Engineer: The target is a reverse transcriptase zinc-binding domain-containing protein from Endopterygota.

Target sequence: MAKDQGVRLTARAKEVLGRQARQTALQAWQRQLSDPNDTSGRRVAEAIHPCLAKWLDRGWGGVTFRMGQVLTGHGCFGEYLCRIGRELEPRCHHCGADQDTAQHTLEHCPAWADERRVLVQHIGRDLSLPVVMSSITESERSWREFASFCESVLSQKEAAERLREP

Starting minibinder: GNNLEAYIFILLLVDALLNGDDFFDNIEYWEKFFKDFLFDVSEEDREKLKKLFKKFIKVLKDSDDDEEKIVKAFSEFMEAFLKVFER

Predicted complex (target, then binder):
């Protein structure tokens, strides 16, 4: 009989995967952050580093792929799309800013002001990534609100991008 | 290569698996997200990593709590992924 729901990991399998990932991340992560010439991924790595223990040890809130896009910048952002050749310029099609980065979308872009207002109510006005990471690793409600922001904004940005493609 | 991005992806992936409820219901989005980390990777390495990622996902779906199979599949994927970004 085929299952009608997704696969779920047992508690033991989760413990094994988590332990192995933690060991690998802790050993290599600290060396990579010490390299001043390694700039890719540094934004999110520096934000997670101070709260890495809480990130690893909390038992709530799973990362969604939309959160992953905002945290890493690998998604529907003009800067990224330009870098991979999908757009000619890194600008924001929603507000006209010269650089549409993940941080622009999260913190500054006026097109998402209504969505951001809800997030600010739970995290506060400082949406720099270190502050956001600290808040969402300490509060399940803040995690859920950040995940909701990412889902709502990124799905809309992706839909708009599809309409712009020939 | 940039090992920080690879470690970040692994950290996010494991968190989604450990703490998320619907990772496998959204597997197509996670496969697309993984591909985004491989944009600058050679076609040969990209195909190898995609196969290892799919193998890992299949082991997770098909395992009956076989820790050894899960650890082996994850280690093979993780080691290959990190090696590509070493250089």
């Amino acid at each position: 009989m085929a299952k009608d729901q997704g696969v779920r990991l047992t508690a033991r399998a989760k413990e094994v995967l988590g332990r192995q990932a933690r060991q690998t991340a802790l050993q290599a992560w600290q060396r990579q952050l010490s390299d001043p010439n390694d700039t890719s991924g540094r934004r999110v790595a520096e934000a997670i580093h101070p709260c890495l223990a809480k990130w690893l040890d909390r038992g709530w809130g799973g990362v969604t792929f939309r959160m992953g896009q905002v945290l890493t910048g690998h998604g529907c952002f003009g800067e990224y799309l330009c870098r991979i050749g999908r757009e000619l310029e890194p600008r924001c099609h929603h507000c006209g800013a010269d650089q549409d980065t993940a941080q622009h979308t999260l913190e500054h872009c006026p097109a998402w002001a209504d969505e951001r207002r809800v997030l600010v109510q739970h995290i506060g006005r400082d949406l720099s990534l270190p502050v956001v990471m600290s808040s969402i690793t300490e509060s399940e409600r803040s995690w859920r609100e950040f995940a909701s922001f990412c889902e709502s904004v990124l799905s809309q940005k992706e839909a708009a991008e599809r309409l712009r493609e020939p | 290569g940039n090992n920080l991005e690879a470690y970040i992806f692994i950290l996010l992936l494991v968190d989604a698996l450990l703490n998320g409820d619907d990772f496998f219901d959204n597997i197509e989005y996670w496969e697309k997200f993984f591909k985004d980390f491989l944009f600058d990777v050679s076609e040969e390495d990209r195909e190898k990593l995609k196969k290892l990622f799919k193998k890992f996902i299949k082991v997770l779906k098909d395992s009956d709590d076989d820790e050894e199979k899960i650890v082996k599949a994850f280690s093979e994927f993780m080691e290959a992924f990190l090696k590509v970004f070493e250089r």

Analyst: All structures and binding changes here are computed, not measured.

Engineer: How does the variant with L17E and D21E bind compared with the starting baseline?

Analyst: Far more weakly, by prediction. In the binder's first helix, Leu17 touches target Leu9, while nearby loop residue Asp21 forms a salt bridge and backbone hydrogen bond with target Arg8. The variant has no reliable pose, so its contacts are unknown; a charge may suit the greasy Leu9 site poorly.

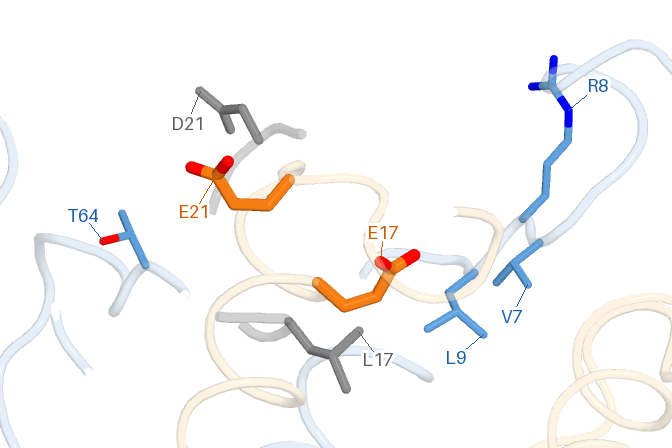
L17E and D21E near target Arg8 and Leu9, with old side chains gray, new ones orange and target residues blue. The close-ups each come from a single predicted structure, whose polar contacts are dashed; a bond that most other predictions lack is treated as absent in the text.

Engineer: Good or bad for binding: F24G with F33N?

Analyst: Very bad, as modelled. In the second helix, position 24 loses target Val7, and position 33 trades target Gly68 and Gln69 for Phe65. Removing both rings probably strips away useful nonpolar surface.

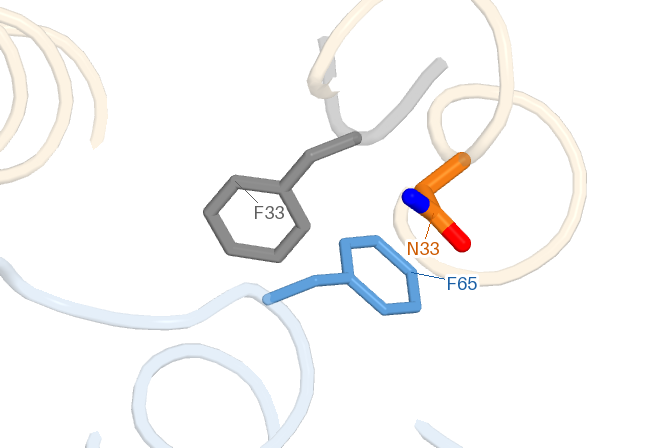
F33N near target Phe65, with the old binder laid onto the new pose.

Engineer: Do N19H and F37Y make the association less stable?

Analyst: Yes, predicted stability falls. First-helix position 19 moves from target Trp60 to Arg58 and Gly61. Second-helix Tyr37 keeps phenylalanine's contacts with target Thr72 and His74, but neighboring Asp36 loses its hydrogen bond to His74. Either change could be responsible.

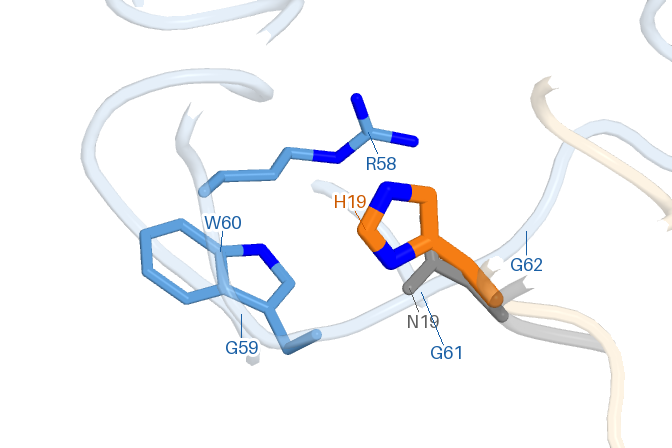
N19H beside target Arg58 to Gly62.

Engineer: How should N2S with Y29D rank against the baseline?

Analyst: Above it in predicted binding, so this becomes the baseline. Near the binder's amino terminus, Ser2 hydrogen-bonds to the backbone of target Ser40, a residue asparagine only touched. Second-helix Asp29 meets target Phe65, as tyrosine did. The new bond may help, though neither change is isolated.

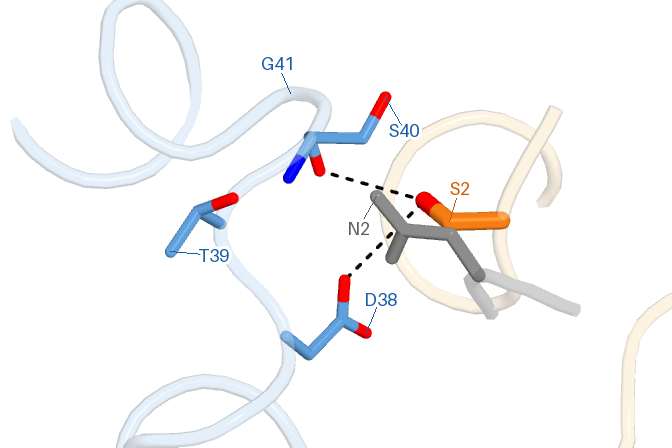
N2S beside target Asp38 to Gly41.

Engineer: Describe how the I8Y and D25I variant binds.

Analyst: It is expected to bind much more weakly. First-helix Ile8 fits against target Gly41, Val44 and Ala45; tyrosine reaches Trp29, Gln32 and Ile48 as well. Position 25, formerly peripheral, now engages target Val7 and Leu9. But the pose shifts and the binder's hydrogen bonds to target Ser40 vanish, perhaps because the ring is too bulky.

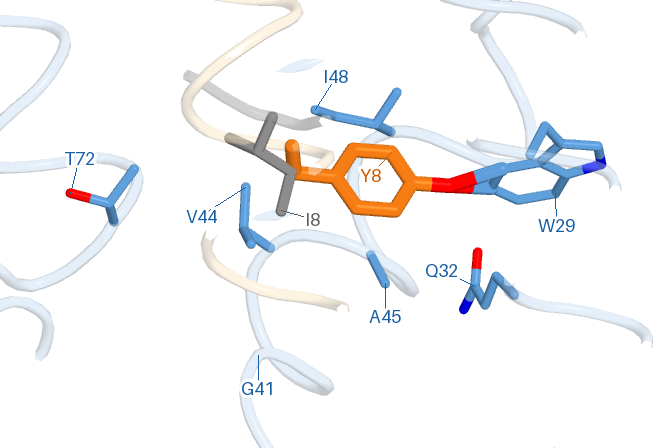
I8Y among target Trp29, Gln32, Val44 and Ala45.

Engineer: Are D15P and L18W, in the first helix, good or bad?

Analyst: Very bad for predicted binding. Pro15 still touches target Trp55 and Val63 but loses aspartate's salt bridge to Arg58, and proline tends to distort helices. Trp18 spreads to target Leu56, Arg58 and Trp60, yet loses leucine's backbone hydrogen bond to Lys14.

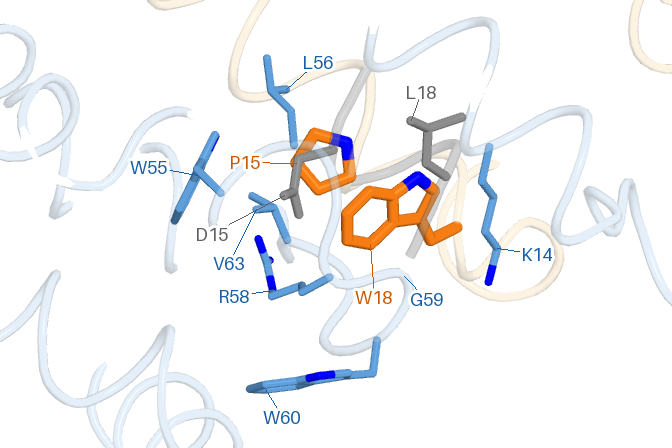
D15P and L18W near target Lys14, Trp55 and Arg58.

Engineer: Do Y7V and N19Y destabilize the complex?

Analyst: No, computed stability is about the same. In the first helix, Val7 keeps target Ala28 and gains Ala25 but gives up Thr24 and Gln32. Tyr19 covers more of the target loop around Trp60 and hydrogen-bonds to the Leu56 backbone. Gains and losses may cancel.

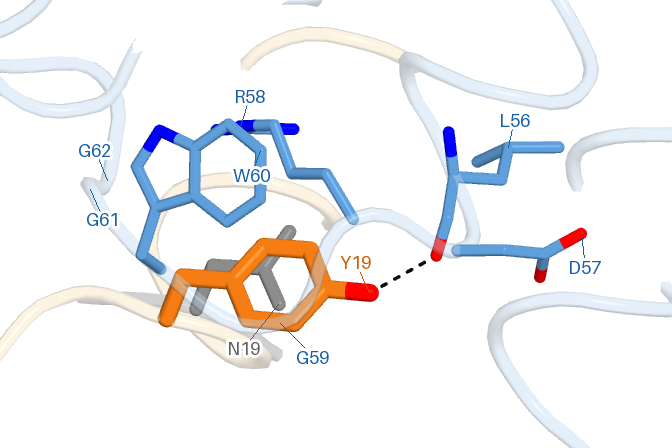
N19Y along target Leu56 to Gly62.

Engineer: Where does D29I with W30L rank?

Analyst: Far below the baseline in the predictions. In the second helix, Asp29 touches target Phe65, and Trp30 lies across Val63, Thr64 and Phe65. Neither replacement holds a lasting contact. Leucine is probably too small to span that surface.

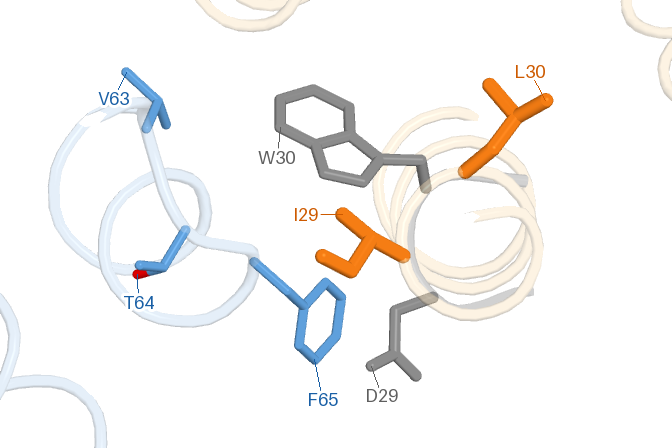
D29I and W30L near target Val63 to Phe65.

Engineer: How does the variant with F24Y and F39M bind?

Analyst: About like the baseline, by prediction. Tyr24 keeps target Val7 and adds Arg8, while loop residue Met39 takes over phenylalanine's contact with target Ile84. Both preserve nonpolar bulk, which may be all these sites need.

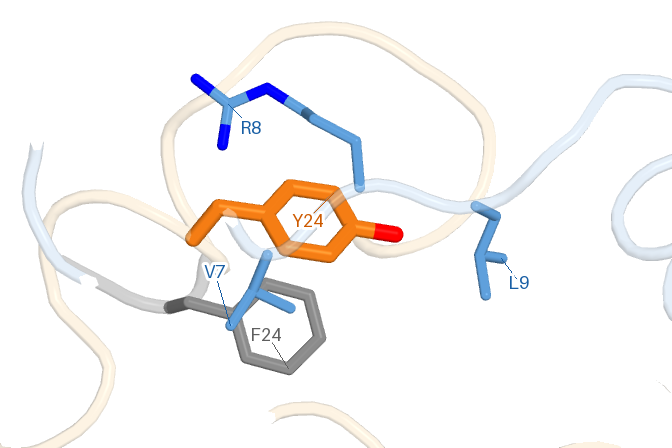
F24Y beside target Val7, Arg8 and Leu9.

Engineer: Good or bad: N3L with L18D?

Analyst: Neither, as modelled. At the start of the first helix, position 3 leaves target Gln32 and only grazes Arg31. Asp18 stays against target Lys14 without the backbone hydrogen bond. That positive neighbor may make an acid tolerable.

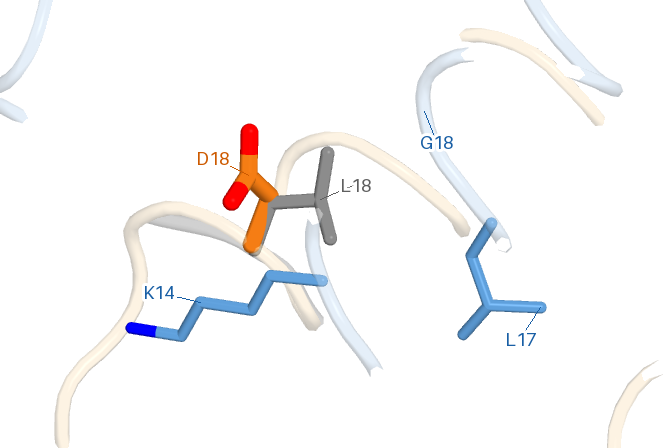
L18D near target Lys14, Leu17 and Gly18.

Engineer: Do F37N and E67Q weaken the association?

Analyst: Yes, the predicted loss is large. Asn37 hydrogen-bonds to target His74 but gives up the ring's packing against it and Thr72. Fourth-helix Gln67 swaps a salt bridge with target Arg12 for hydrogen bonds to Thr10. The new bonds apparently cannot replace the lost packing and charge pairing.

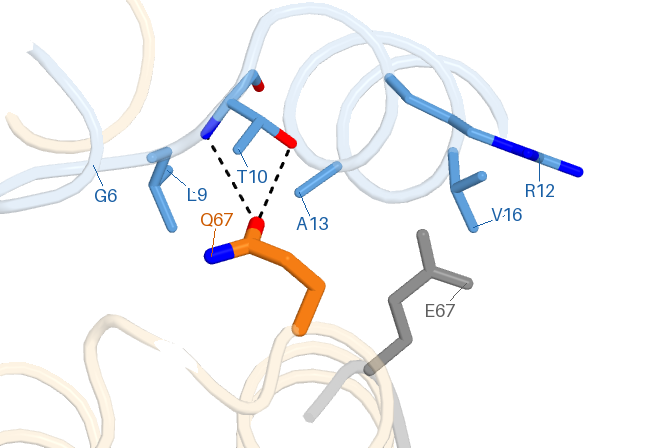
E67Q near target Thr10, Arg12 and Ala13.

Engineer: How does N3L with L4W rank?

Analyst: Level with the baseline in predicted binding. Leu3 again sits at the fringe. First-helix Trp4 keeps leucine's contacts with target Gln32, Gly41 and Ala45, trading Arg42 for Trp29 and Asp38. There seems to be room for a ring, without evident benefit.

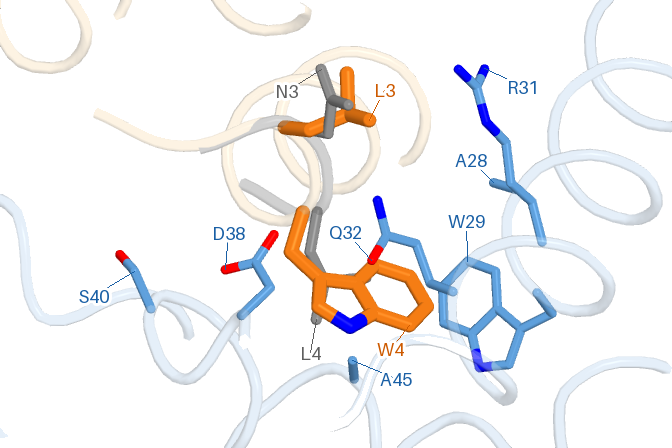
N3L and L4W near target Trp29, Gln32 and Asp38.

Engineer: Describe binding with S2N and W30L.

Analyst: It is predicted to be much weaker. Asn2 hydrogen-bonds to target Asp38 instead of the Ser40 backbone, and Leu30 again lets go of target Val63 to Phe65. The repeat points toward tryptophan's importance, although W30L never appears alone.

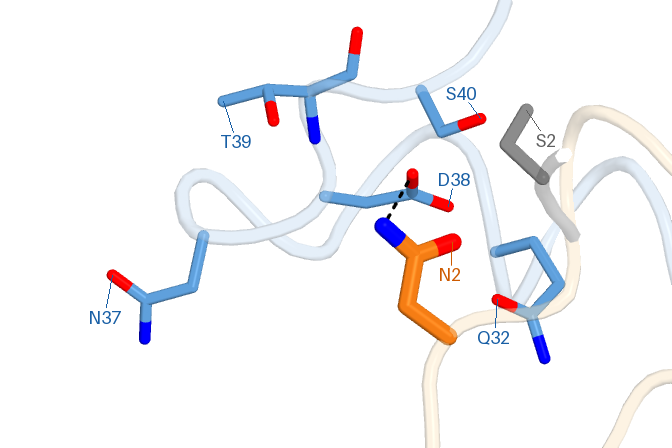
S2N near target Asp38 and Ser40, with the old binder laid onto the new pose.

Engineer: Is L18M with D36S good or bad?

Analyst: Good for predicted binding, and both carry forward into the baseline. Met18 keeps the backbone hydrogen bond to target Lys14 while its side chain moves onto target Leu17 and Gly18. Binder Val14 and Leu17 now meet that leucine too. Second-helix Ser36 retains backbone hydrogen bonds to target His74 and Tyr80, though it no longer rests against Tyr80. Better burial of target Leu17 is plausible, but either change could contribute.

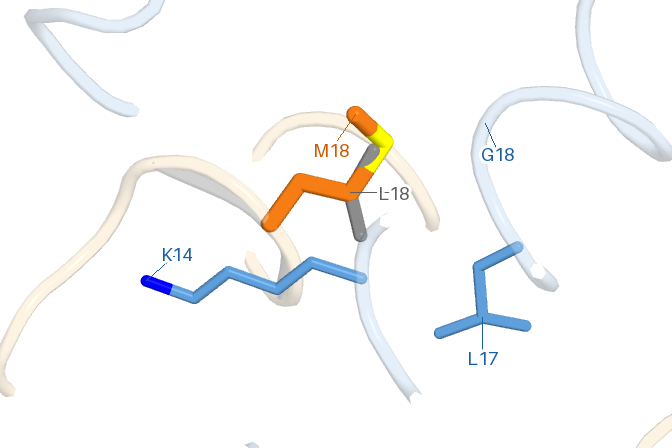
L18M near target Lys14, Leu17 and Gly18.

Engineer: Do L11M and D29E make the association less stable?

Analyst: No, modelled stability hardly changes. First-helix Met11 meets target Ile48 and Trp55 just as leucine does. Glu29 still touches target Phe65 but approaches the like charge of Glu158, which may limit any gain.

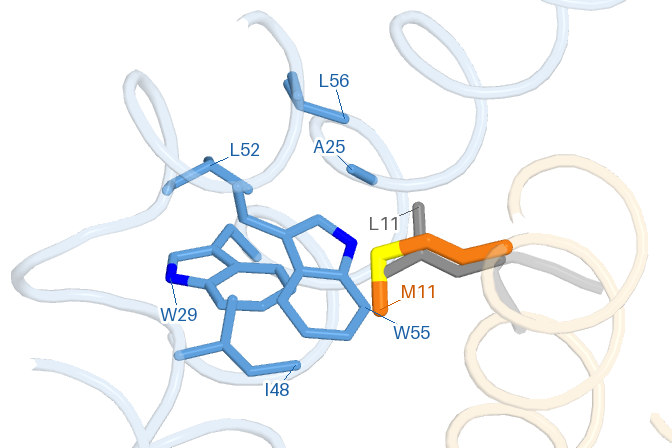
L11M near target Ile48 and Trp55.

Engineer: Where do E5L and F74Y rank?

Analyst: Level with the baseline, by prediction. First-helix Leu5 loses glutamate's hydrogen bonds to target Ser40 and His74, but still touches both and adds Gly41 and Thr72. Fourth-helix Tyr74 stays on target Gln20 and hydrogen-bonds to Thr24. These gains may offset the lost bonds.

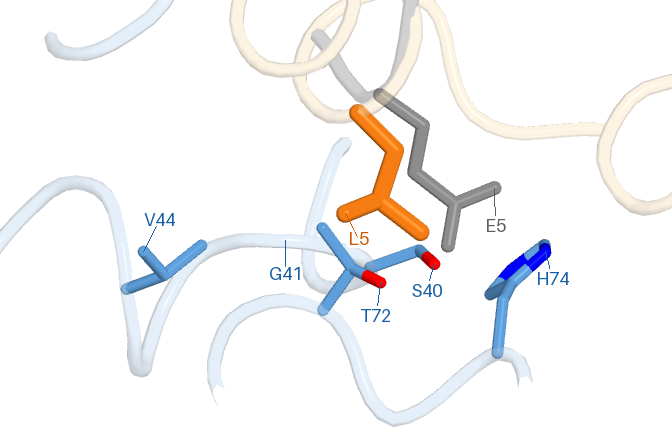
E5L near target Ser40, Thr72 and His74.

Engineer: How does the N3V and D40E variant bind?

Analyst: Much as the baseline does, in the predictions. Val3 settles against target Gln32, which asparagine only brushes, and loop position 40 has no lasting contact with either acid. Both look peripheral.

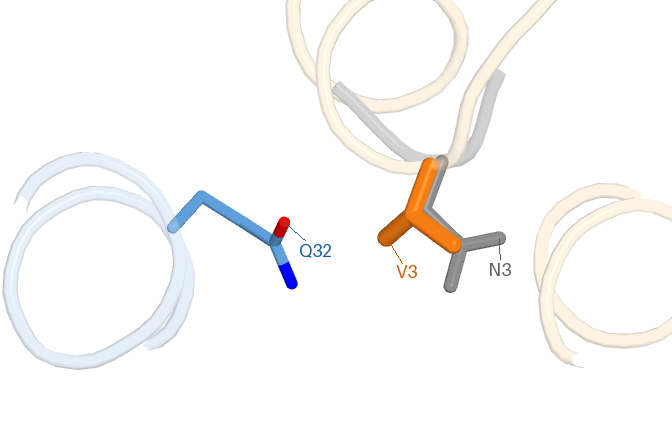
N3V beside target Gln32.

Engineer: Good or bad: I70L with F74H?

Analyst: Neither, for expected binding. In the fourth helix, Leu70 keeps target Ala13 and Val16 but loses target Leu17. His74 stays against target Gln20 and adds a hydrogen bond, so a polar ring seems acceptable there.

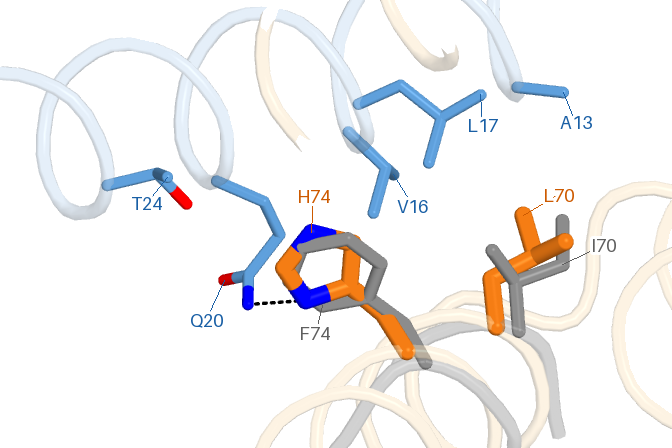
I70L and F74H near target Ala13, Val16, Leu17 and Gln20.

Engineer: Which design is best overall, and what does this target want?

Analyst: The best carries N2S, Y29D, L18M and D36S. It has a confidently modelled interface and far better predicted binding than the start.

Final sequence: GSNLEAYIFILLLVDALMNGDDFFDNIEDWEKFFKSFLFDVSEEDREKLKKLFKKFIKVLKDSDDDEEKIVKAFSEFMEAFLKVFER

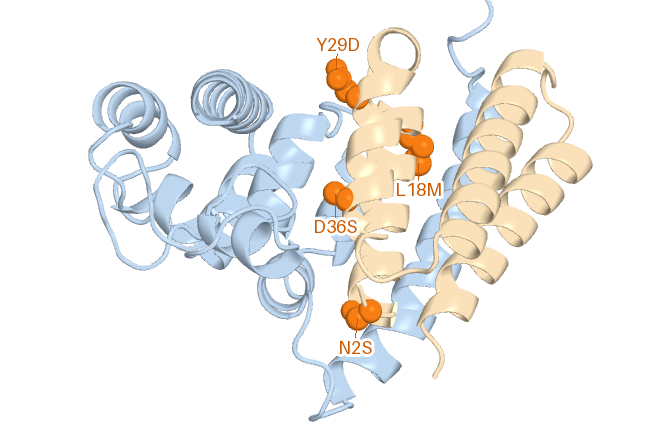
The whole final complex, with the target pale blue, the binder pale orange and changed side chains as orange spheres.

Analyst: Because the changes come in pairs, individual roles remain inferences. The predictions favor a first helix with aliphatic side chains: Ile8 against target Val44 and Ala45, leucine or methionine at 11 against Ile48 and Trp55, and binder Leu17 and Met18 around target Leu17. They favor large rings in the second helix: Trp30 over target Val63 to Phe65, Phe33 at Gly68 and Gln69, and Phe37 at Thr72 and His74.

Among polar contacts, they favor acids at binder positions 15 and 67, facing target Arg58 and Arg12, and small serines at 2 and 36. Binder positions 3, 4, 39, 40 and 74 tolerate the substitutions tried. The predictions argue against shrinking the second helix's interface rings, a bulky ring at 8, proline at 15, a charge at 17 and giving up those salt bridges, even in exchange for new contacts.